Researcher: A phenylalanine on a target loop meets both helices of this 63-residue minibinder. The target is a TfoX N-terminal domain-containing protein from Acetobacteraceae.

Target sequence: MPVSRSFLELVLGMLAPLGPVPHRASFGGVALFHGERIFGIVTGDDRLFFRTDDATRPRFEAAGAEPFTYATRRQGGTRVVALSYSAPPETMFDDPDEFLEWARLGMAAAARAPATPKRKKKG

Starting binder: SKEEDKRMIKEAKEIIEELEDIIEFLEEYNGKEKKAKKIIKKLYKIIEILEVIIIILMRRVKQ

Structure prediction before any mutation:
């Protein structure tokens, strides 16, 4: 299902105090940009996810949010990959200041993301 | 369809694995070189886009 126009307009309207938010549709979802980096995702089930990193993940976890994960069974075992996006509590839509606090965490994570993230290799 | 979306998720994961293998090779062989660092940056940008696509598709499958 594509993102509803009304939900996308709600999200963009709530983001407006932070300045322009470029966005791009993809597979029925919408990617939200901070500069050239993605900081948020709007999905067709009317959900909003913000980018996370090690600095912000505890804040999302304390609010009960979990990252996206998926299992892969390549290379001799089950591995769980955690994607760097999480949904804040839905109550953020009731409080514009709270909404912007979550959005700023996503933008900060996007801004801190190295162009070449560290990989685990010293093994 | 959900089956198509599941297949696309699987393919996106496989592409990411191939990109990560290329990055690992470049880091091990040429990781300090300026040209290799630029290529690695581009590969990570592609991975970033693929991860977003995976999230979008995973939400579609759940619908």
């Amino acid at each position: 299902m594509p993102v509803s126009r009304s939900f996308l307009e709600l999200v963009l309207g709530m983001l407006a105090p932070l300045g322009p938010v470029p966005h791009r549709a993809s597979f029925g979802g919408v990617a939200l940009f901070h500069g050239e980096r993605i900081f948020g995702i709007v999905t067709g089930d009317d959900r909003l996810f913000f980018r996370t990193d090690d600095a912000t993940r505890p804040r999302f976890e304390a609010a009960g949010a979990e990252p996206f994960t998926y299992a892969t069974r390549r290379q001799g075992g089950t591995r769980v990959v955690a994607l760097s996006y999480s949904a804040p509590p839905e109550t953020m839509f009731d409080d514009p200041d709270e909404f912007l606090e979550w959005a700023r965490l996503g933008m900060a994570a996007a801004a801190r993301a190295p162009a070449t993230p560290k990989r685990k290799k010293k093994g | 369809s959900k089956e198509e979306d599941k297949r696309m998720i699987k393919e996106a994961k496989e592409i990411i694995e191939e990109l990560e293998d290329i990055i690992e090779f470049l880091e091990e062989y040429n990781g300090k070189e300026k040209k290799a660092k630029k290529i690695i940056k581009k590969l990570y940008k592609i991975i970033e886009i693929l991860e977003v696509i995976i999230i979008i598709l995973m939400r579609r499958v759940k619908q």

Modeller: That is the target's Phe27, surrounded by binder Met8, Ile53, Ile56 and Leu57. The binder's second helix also crosses target strands bearing Ile41, Arg37 and Arg51, while its first reaches target Tyr70. Every structure and outcome here is a computed prediction, not a measurement.

Researcher: Each step edits the best design so far. What does Lys13Gln/Tyr29Asn/Arg59Pro do?

Modeller: It is computed to be strongly unfavorable. Binder Arg59, late in the second helix, pairs with target Asp45 and lies against Thr43, Phe49 and Phe68. Proline only grazes Thr43 and Phe68, and may distort the helix. Binder position 13 still meets target Tyr70, and 29 has no steady contact either way.

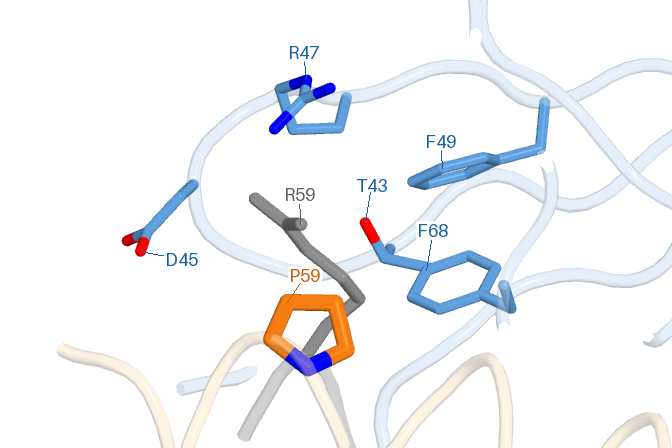
Arg59Pro, old side chain gray and new orange, with target Thr43, Asp45 and Phe68 in blue. Here and below, any dashes link polar atoms that lie close in one sampled model; a bond that most other predictions lack is treated as absent in the text.

Researcher: And Glu17Asp/Ile56Lys?

Modeller: The pair is computed to be highly unfavorable, with no reliable placement of the binder. Its Glu17 normally pairs with target Arg74, and its Ile56 rests against target Phe27 and Ile41. A charge in that greasy patch is a plausible cause.

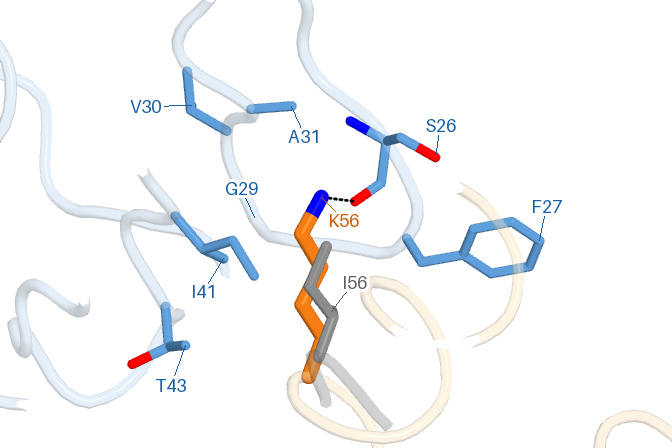
Ile56Lys with target Phe27, Gly29 and Ile41.

Researcher: What about Tyr44Trp/Ile53Asn/Ile56His?

Modeller: That is computed to be very unfavorable. Binder Trp44 keeps target Thr116 and Pro117, and binder Asn53 hydrogen-bonds to target Ser26, but the histidine leaves target Phe27 and Ile41 for Thr43 as the binder shifts. Losing both isoleucines may cost too much hydrophobic surface.

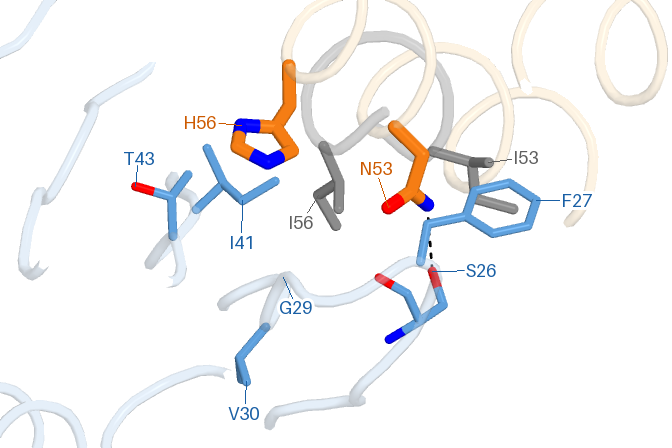
Ile56His/Ile53Asn with target Ser26, Phe27 and Thr43.

Researcher: How does Ile55Trp/Ile56Asn fare?

Modeller: It is computed to be about neutral, so the starting design stays. Binder Trp55 retains target Ile41, Phe68, Leu83 and Tyr85 and adds Phe49, while binder Asn56 trades nonpolar contacts for a hydrogen bond to the target's Gly28 backbone. The binder shifts, and gain and loss may cancel.

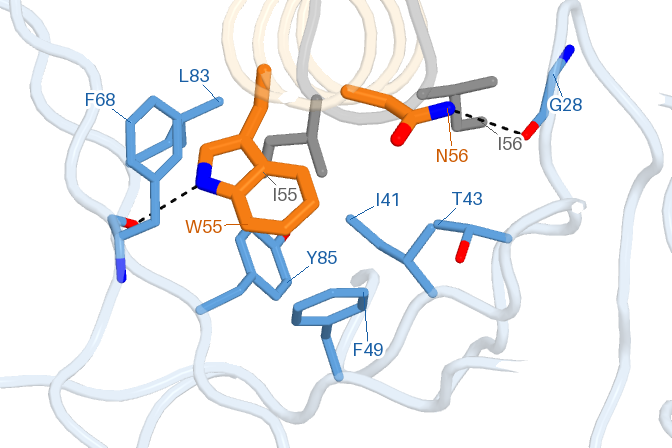
Ile55Trp/Ile56Asn with target Gly28, Phe49 and Phe68.

Researcher: And Lys13His/Val52Ala?

Modeller: This step is computed to be favorable and becomes the best design so far. On the first helix, lysine simply leans on target Tyr70, whereas histidine hydrogen-bonds to it and also reaches Thr72 and Val81. Binder Ala52 keeps target Ile41 but gives up Ile38 and Tyr85. A polar ring plausibly suits the tyrosine, though neither edit is tested alone.

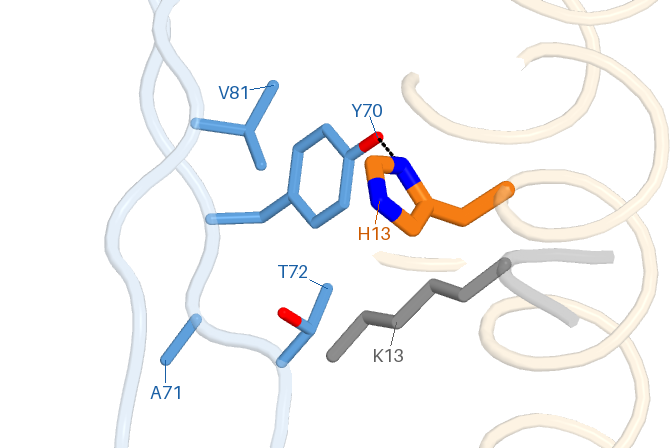
Lys13His with target Tyr70, Thr72 and Val81.

Researcher: With His13 and Ala52 carried forward, what does Ile56Phe/Arg59Tyr do?

Modeller: It is computed to be sharply unfavorable. The new phenylalanine adds target Val30, but the tyrosine loses the salt bridge to target Asp45. Binder Ala52 leaves target Ile41, and binder Arg60 loses its hydrogen bond to the target's Phe27 backbone, suggesting that the rings crowd their neighbors.

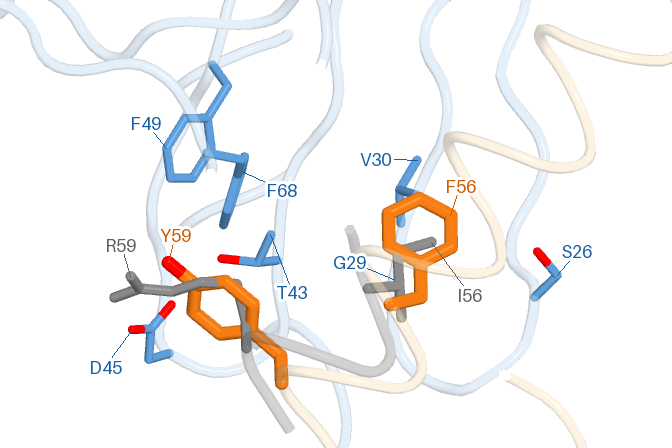
Ile56Phe/Arg59Tyr with target Val30, Asp45 and Phe68.

Researcher: What about Glu48Leu/Ile49Met/Ile56Met?

Modeller: Together they are computed to be strongly unfavorable. Binder Glu48, midway along the second helix, forms salt bridges with target Arg37 and Arg51 and a hydrogen bond to the Ile38 backbone. Leucine loses these, which may outweigh binder Met56 reaching target Val30 and Ala31. Binder position 49 remains peripheral.

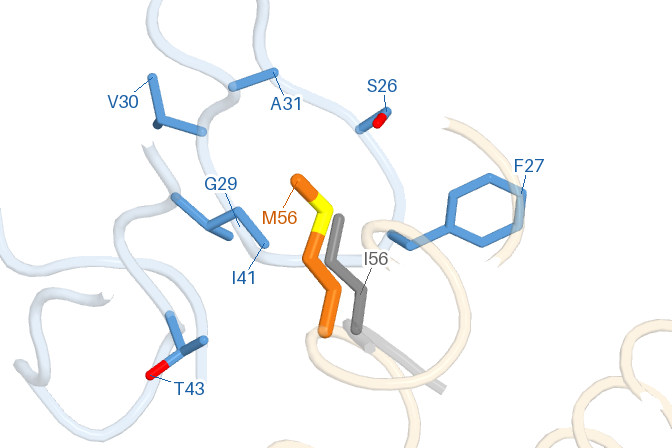
Ile56Met with target Phe27, Val30 and Ala31.

Researcher: And Glu51Trp/Ala52Trp?

Modeller: The result is computed to be very unfavorable. Binder Trp51 extends from target Leu83 to Tyr70 and Thr72, and binder Trp52 spreads beyond target Ile41 to Ser26, Ala31 and Ile38. Binder His13 loses target Thr72, so the added bulk may displace useful contacts.

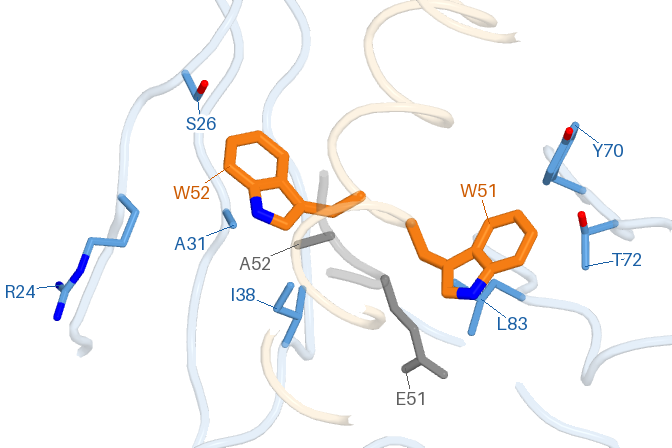
Ala52Trp/Glu51Trp with target Ala31, Ile38 and Tyr70.

Researcher: How about Glu20Asp/Ile49Leu?

Modeller: It is computed to be essentially neutral and is not kept. Binder position 20 goes from touching target Arg119 to a salt bridge with it, while 49 still only brushes the target. Both edits preserve the chemistry, which may explain the indifference.

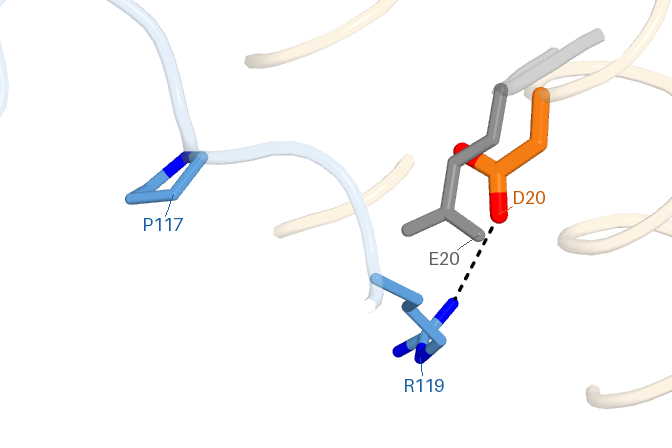
Glu20Asp with target Pro117 and Arg119.

Researcher: What comes of Met8Leu/Lys10Ile/Arg60Val?

Modeller: That set is computed to be highly unfavorable. Binder Leu8 hardly reaches target Phe27, where methionine sits against it, and binder Val60 loses arginine's hydrogen bond to that residue's backbone. Binder position 10 has no steady contact either way. A looser hold on the loop is a likely reason.

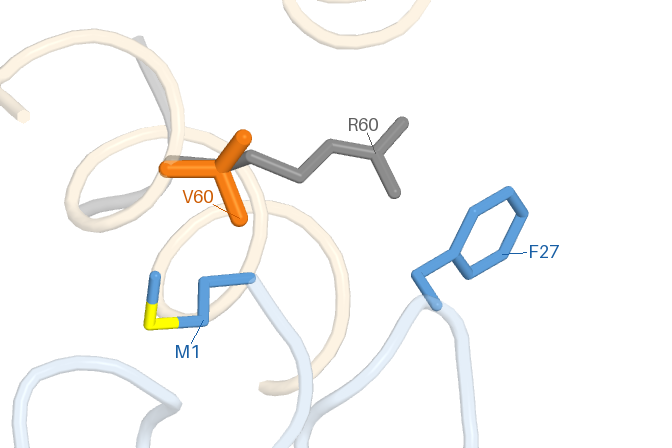
Arg60Val with target Met1 and Phe27.

Researcher: And His13Asn/Tyr44Lys?

Modeller: This is computed to be strongly unfavorable. Binder Asn13 only skims target Tyr70 and Thr72, without the hydrogen bond. Binder Tyr44 lies along the target's Ala115, Thr116 and Pro117 loop, but lysine holds only Ala115. The binder moves, perhaps because these rings help seat it.

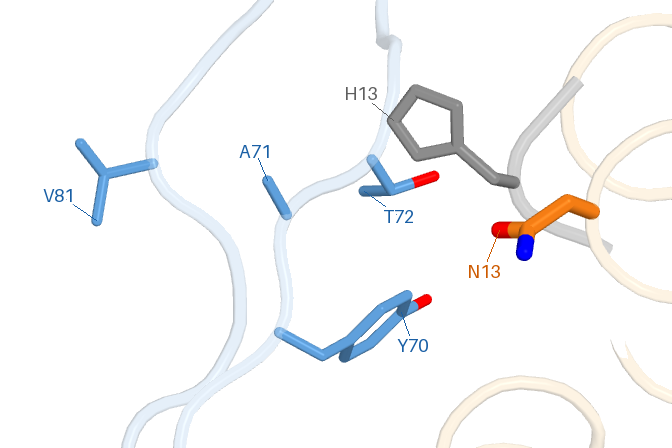
His13Asn with target Tyr70, Thr72 and Val81.

Researcher: What does Tyr44Val/Ala52Leu/Ile54Tyr give?

Modeller: The combination is computed to be very unfavorable. Binder Val44 keeps only target Ala115, binder Leu52 adds target Ala31, and binder Tyr54 scarcely meets target Tyr70, which isoleucine rests against. The binder shifts, losing contacts with target Phe27 and Ile41, so the new shapes seem to fit poorly.

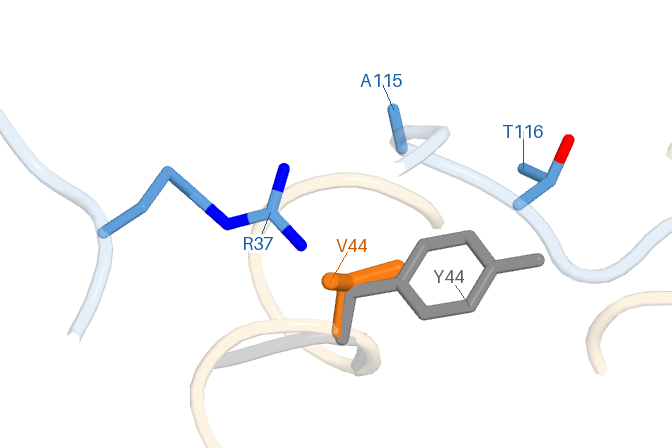
Tyr44Val, with the old binder laid onto the new pose, beside target Arg37, Ala115 and Thr116.

Researcher: How about Ile47Thr/Leu57Lys?

Modeller: It is computed to be severely unfavorable. Binder position 47 loses target Pro117. The lysine still touches target Phe27, but brings a charge to a nonpolar cluster. Target Tyr70 also loses its hydrogen bond with binder His13 and its contacts with binder Ile54 and Met58, so some harm may be indirect.

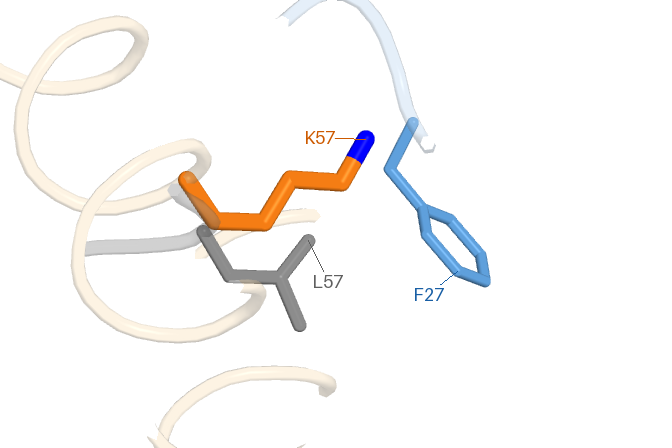
Leu57Lys with target Phe27.

Researcher: And Glu24Asp/Arg59Lys?

Modeller: These edits are computed to be strongly unfavorable. Lysine keeps target Thr43, Phe49 and Phe68 and stays near the positive Arg47, but no longer pairs with Asp45. Binder position 24, previously unengaged, gains a salt bridge to target Arg74. The contacts do not readily explain so large a drop.

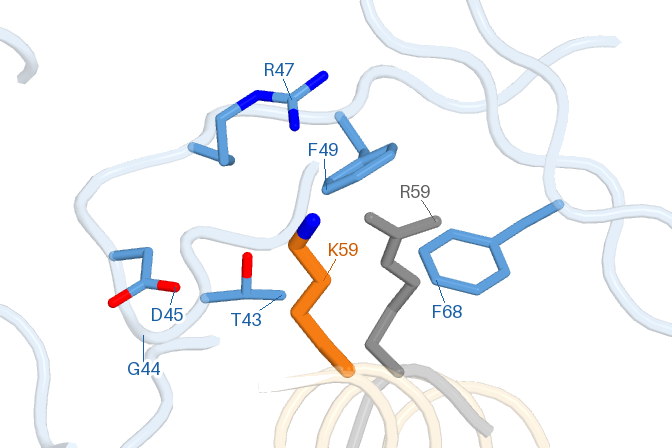
Arg59Lys with target Thr43, Asp45 and Arg47.

Researcher: What about Glu48Arg/Glu51Gln/Arg60Lys?

Modeller: That step is computed to be highly unfavorable. Binder Arg48 replaces salt bridges with a like charge beside target Arg51, probably repelling it, and the binder shifts. Binder Gln51 keeps target Leu83, while binder Lys60 loses the backbone hydrogen bond to target Phe27.

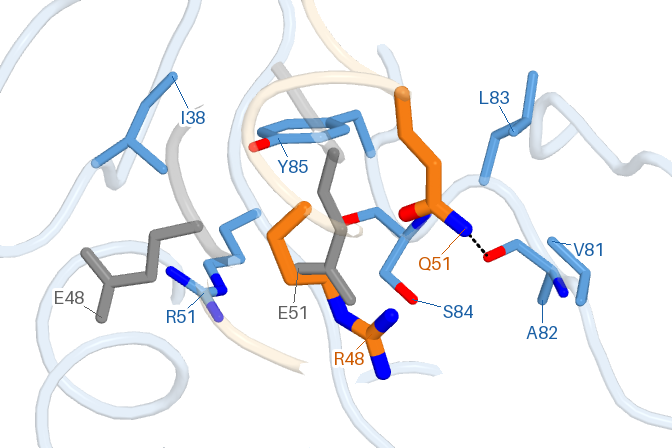
Glu48Arg/Glu51Gln with target Arg51, Leu83 and Tyr85.

Researcher: How does His13Leu/Arg59Asn do?

Modeller: It is computed to be very unfavorable. Leucine touches target Tyr70 but cannot hydrogen-bond through its side chain, and binder Ile54 and Met58 leave that ring. Asparagine exchanges the salt bridge to target Asp45 for hydrogen bonds to Thr43 and the Gly44 backbone. The losses around Tyr70 may be what matters.

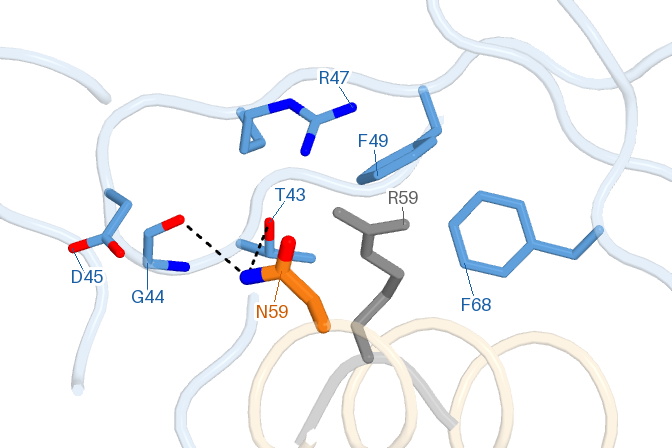
Arg59Asn with target Thr43, Gly44 and Asp45.

Researcher: And Glu17Asp/Tyr44Lys/Ile55Val?

Modeller: The trio is computed to be sharply unfavorable. Binder Asp17 swaps salt bridges with target Arg74 and Arg79 for a hydrogen bond to Thr72. Binder Lys44 has no lasting hold on the target's Pro117 loop, and the shorter Val55 misses target Leu83. Any of these could contribute.

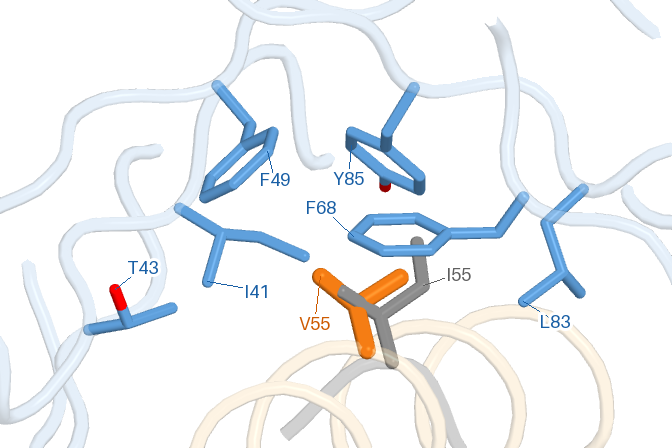
Ile55Val with target Ile41, Phe68 and Leu83.

Researcher: What about Glu14Asp/Lys38Arg/Arg59Ala?

Modeller: It is computed to be favorable, and all three edits are kept. Alanine retains only target Thr43, giving up the Asp45 salt bridge but also removing a positive charge near Arg47, and binder Ile55 now reaches target Phe49. Binder Asp14 newly grazes target Arg74, and binder position 38 still has no steady contact. A small, helix-friendly residue at 59 may let the helix settle, but its effect is not isolated.

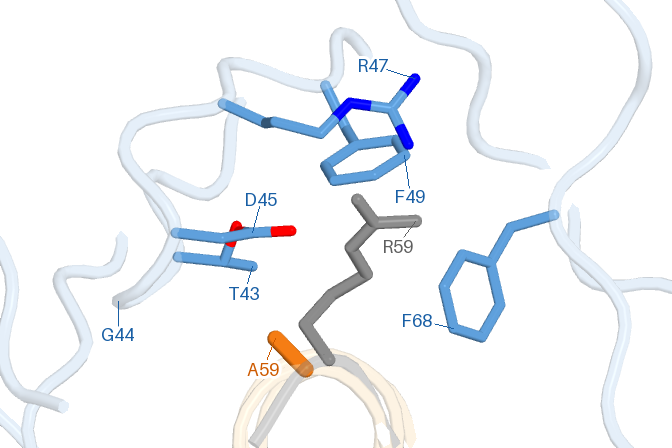
Arg59Ala with target Thr43, Asp45, Arg47 and Phe49.

Researcher: From there, what does Tyr44Phe/Ile54Glu do?

Modeller: The pair is computed to be strongly unfavorable. Binder Phe44 keeps tyrosine's loop contacts, whereas binder Glu54 leaves target Tyr70 and only skims Leu83. Binder His13 also loses its hydrogen bond to target Tyr70. That makes the glutamate the likelier cause.

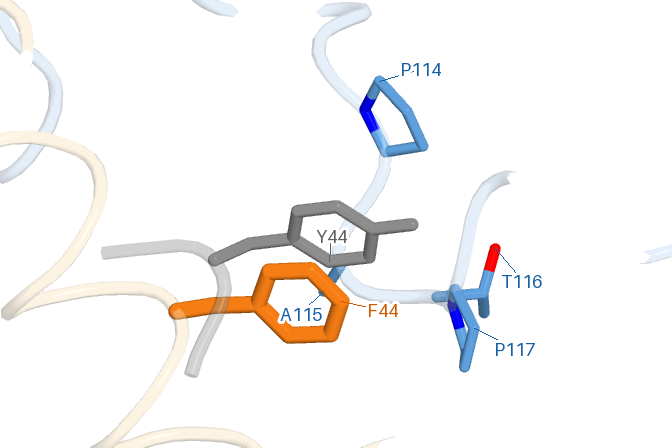
Tyr44Phe with target Ala115, Thr116 and Pro117.

Researcher: Which design is best overall?

Modeller: The one carrying Lys13His/Glu14Asp/Lys38Arg/Val52Ala/Arg59Ala. It is computed to be favorable relative to the start, with a confidently predicted interface.

Final binder: SKEEDKRMIKEAHDIIEELEDIIEFLEEYNGKEKKAKRIIKKLYKIIEILEAIIIILMARVKQ

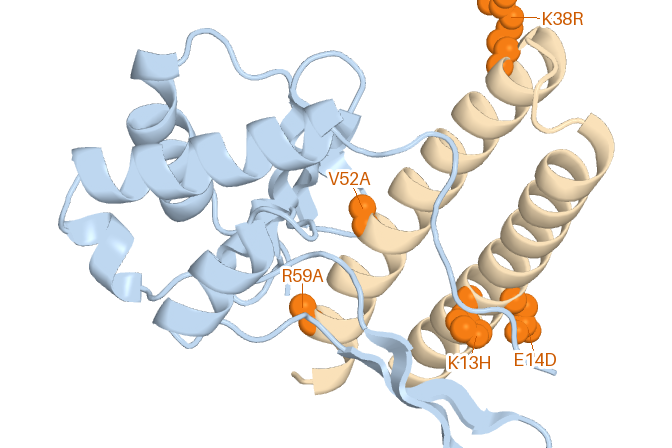
The final complex, target pale blue and binder pale orange, with side chains that differ from the start as orange spheres.

Researcher: So what does this target want from a binder?

Modeller: The edits come in groups, so preferences at single positions are inferences. The predictions favor a nonpolar center: binder Met8, Ile53, Ile56 and Leu57 around target Phe27, and binder Ile55 against target Ile41, Phe49, Phe68, Leu83 and Tyr85. Target Tyr70 appears best served by a hydrogen-bonding ring, binder His13, supported by nonpolar Ile54 and Met58.

Around that center, they favor an acid at binder 48 for target Arg37 and Arg51, glutamate at binder 17 for target Arg74 and Arg79, an aromatic ring at binder 44 along the target's Pro117 loop, and arginine at binder 60 for the target's Phe27 backbone. Alanine suffices at binder 52 and 59.

In the binder, they disfavor combinations that put charge at 54, 56 or 57, bulk at 52 or proline at 59, or that remove the acid at 48 or the rings at 13 and 44. New contacts are no sure gain when they displace existing ones.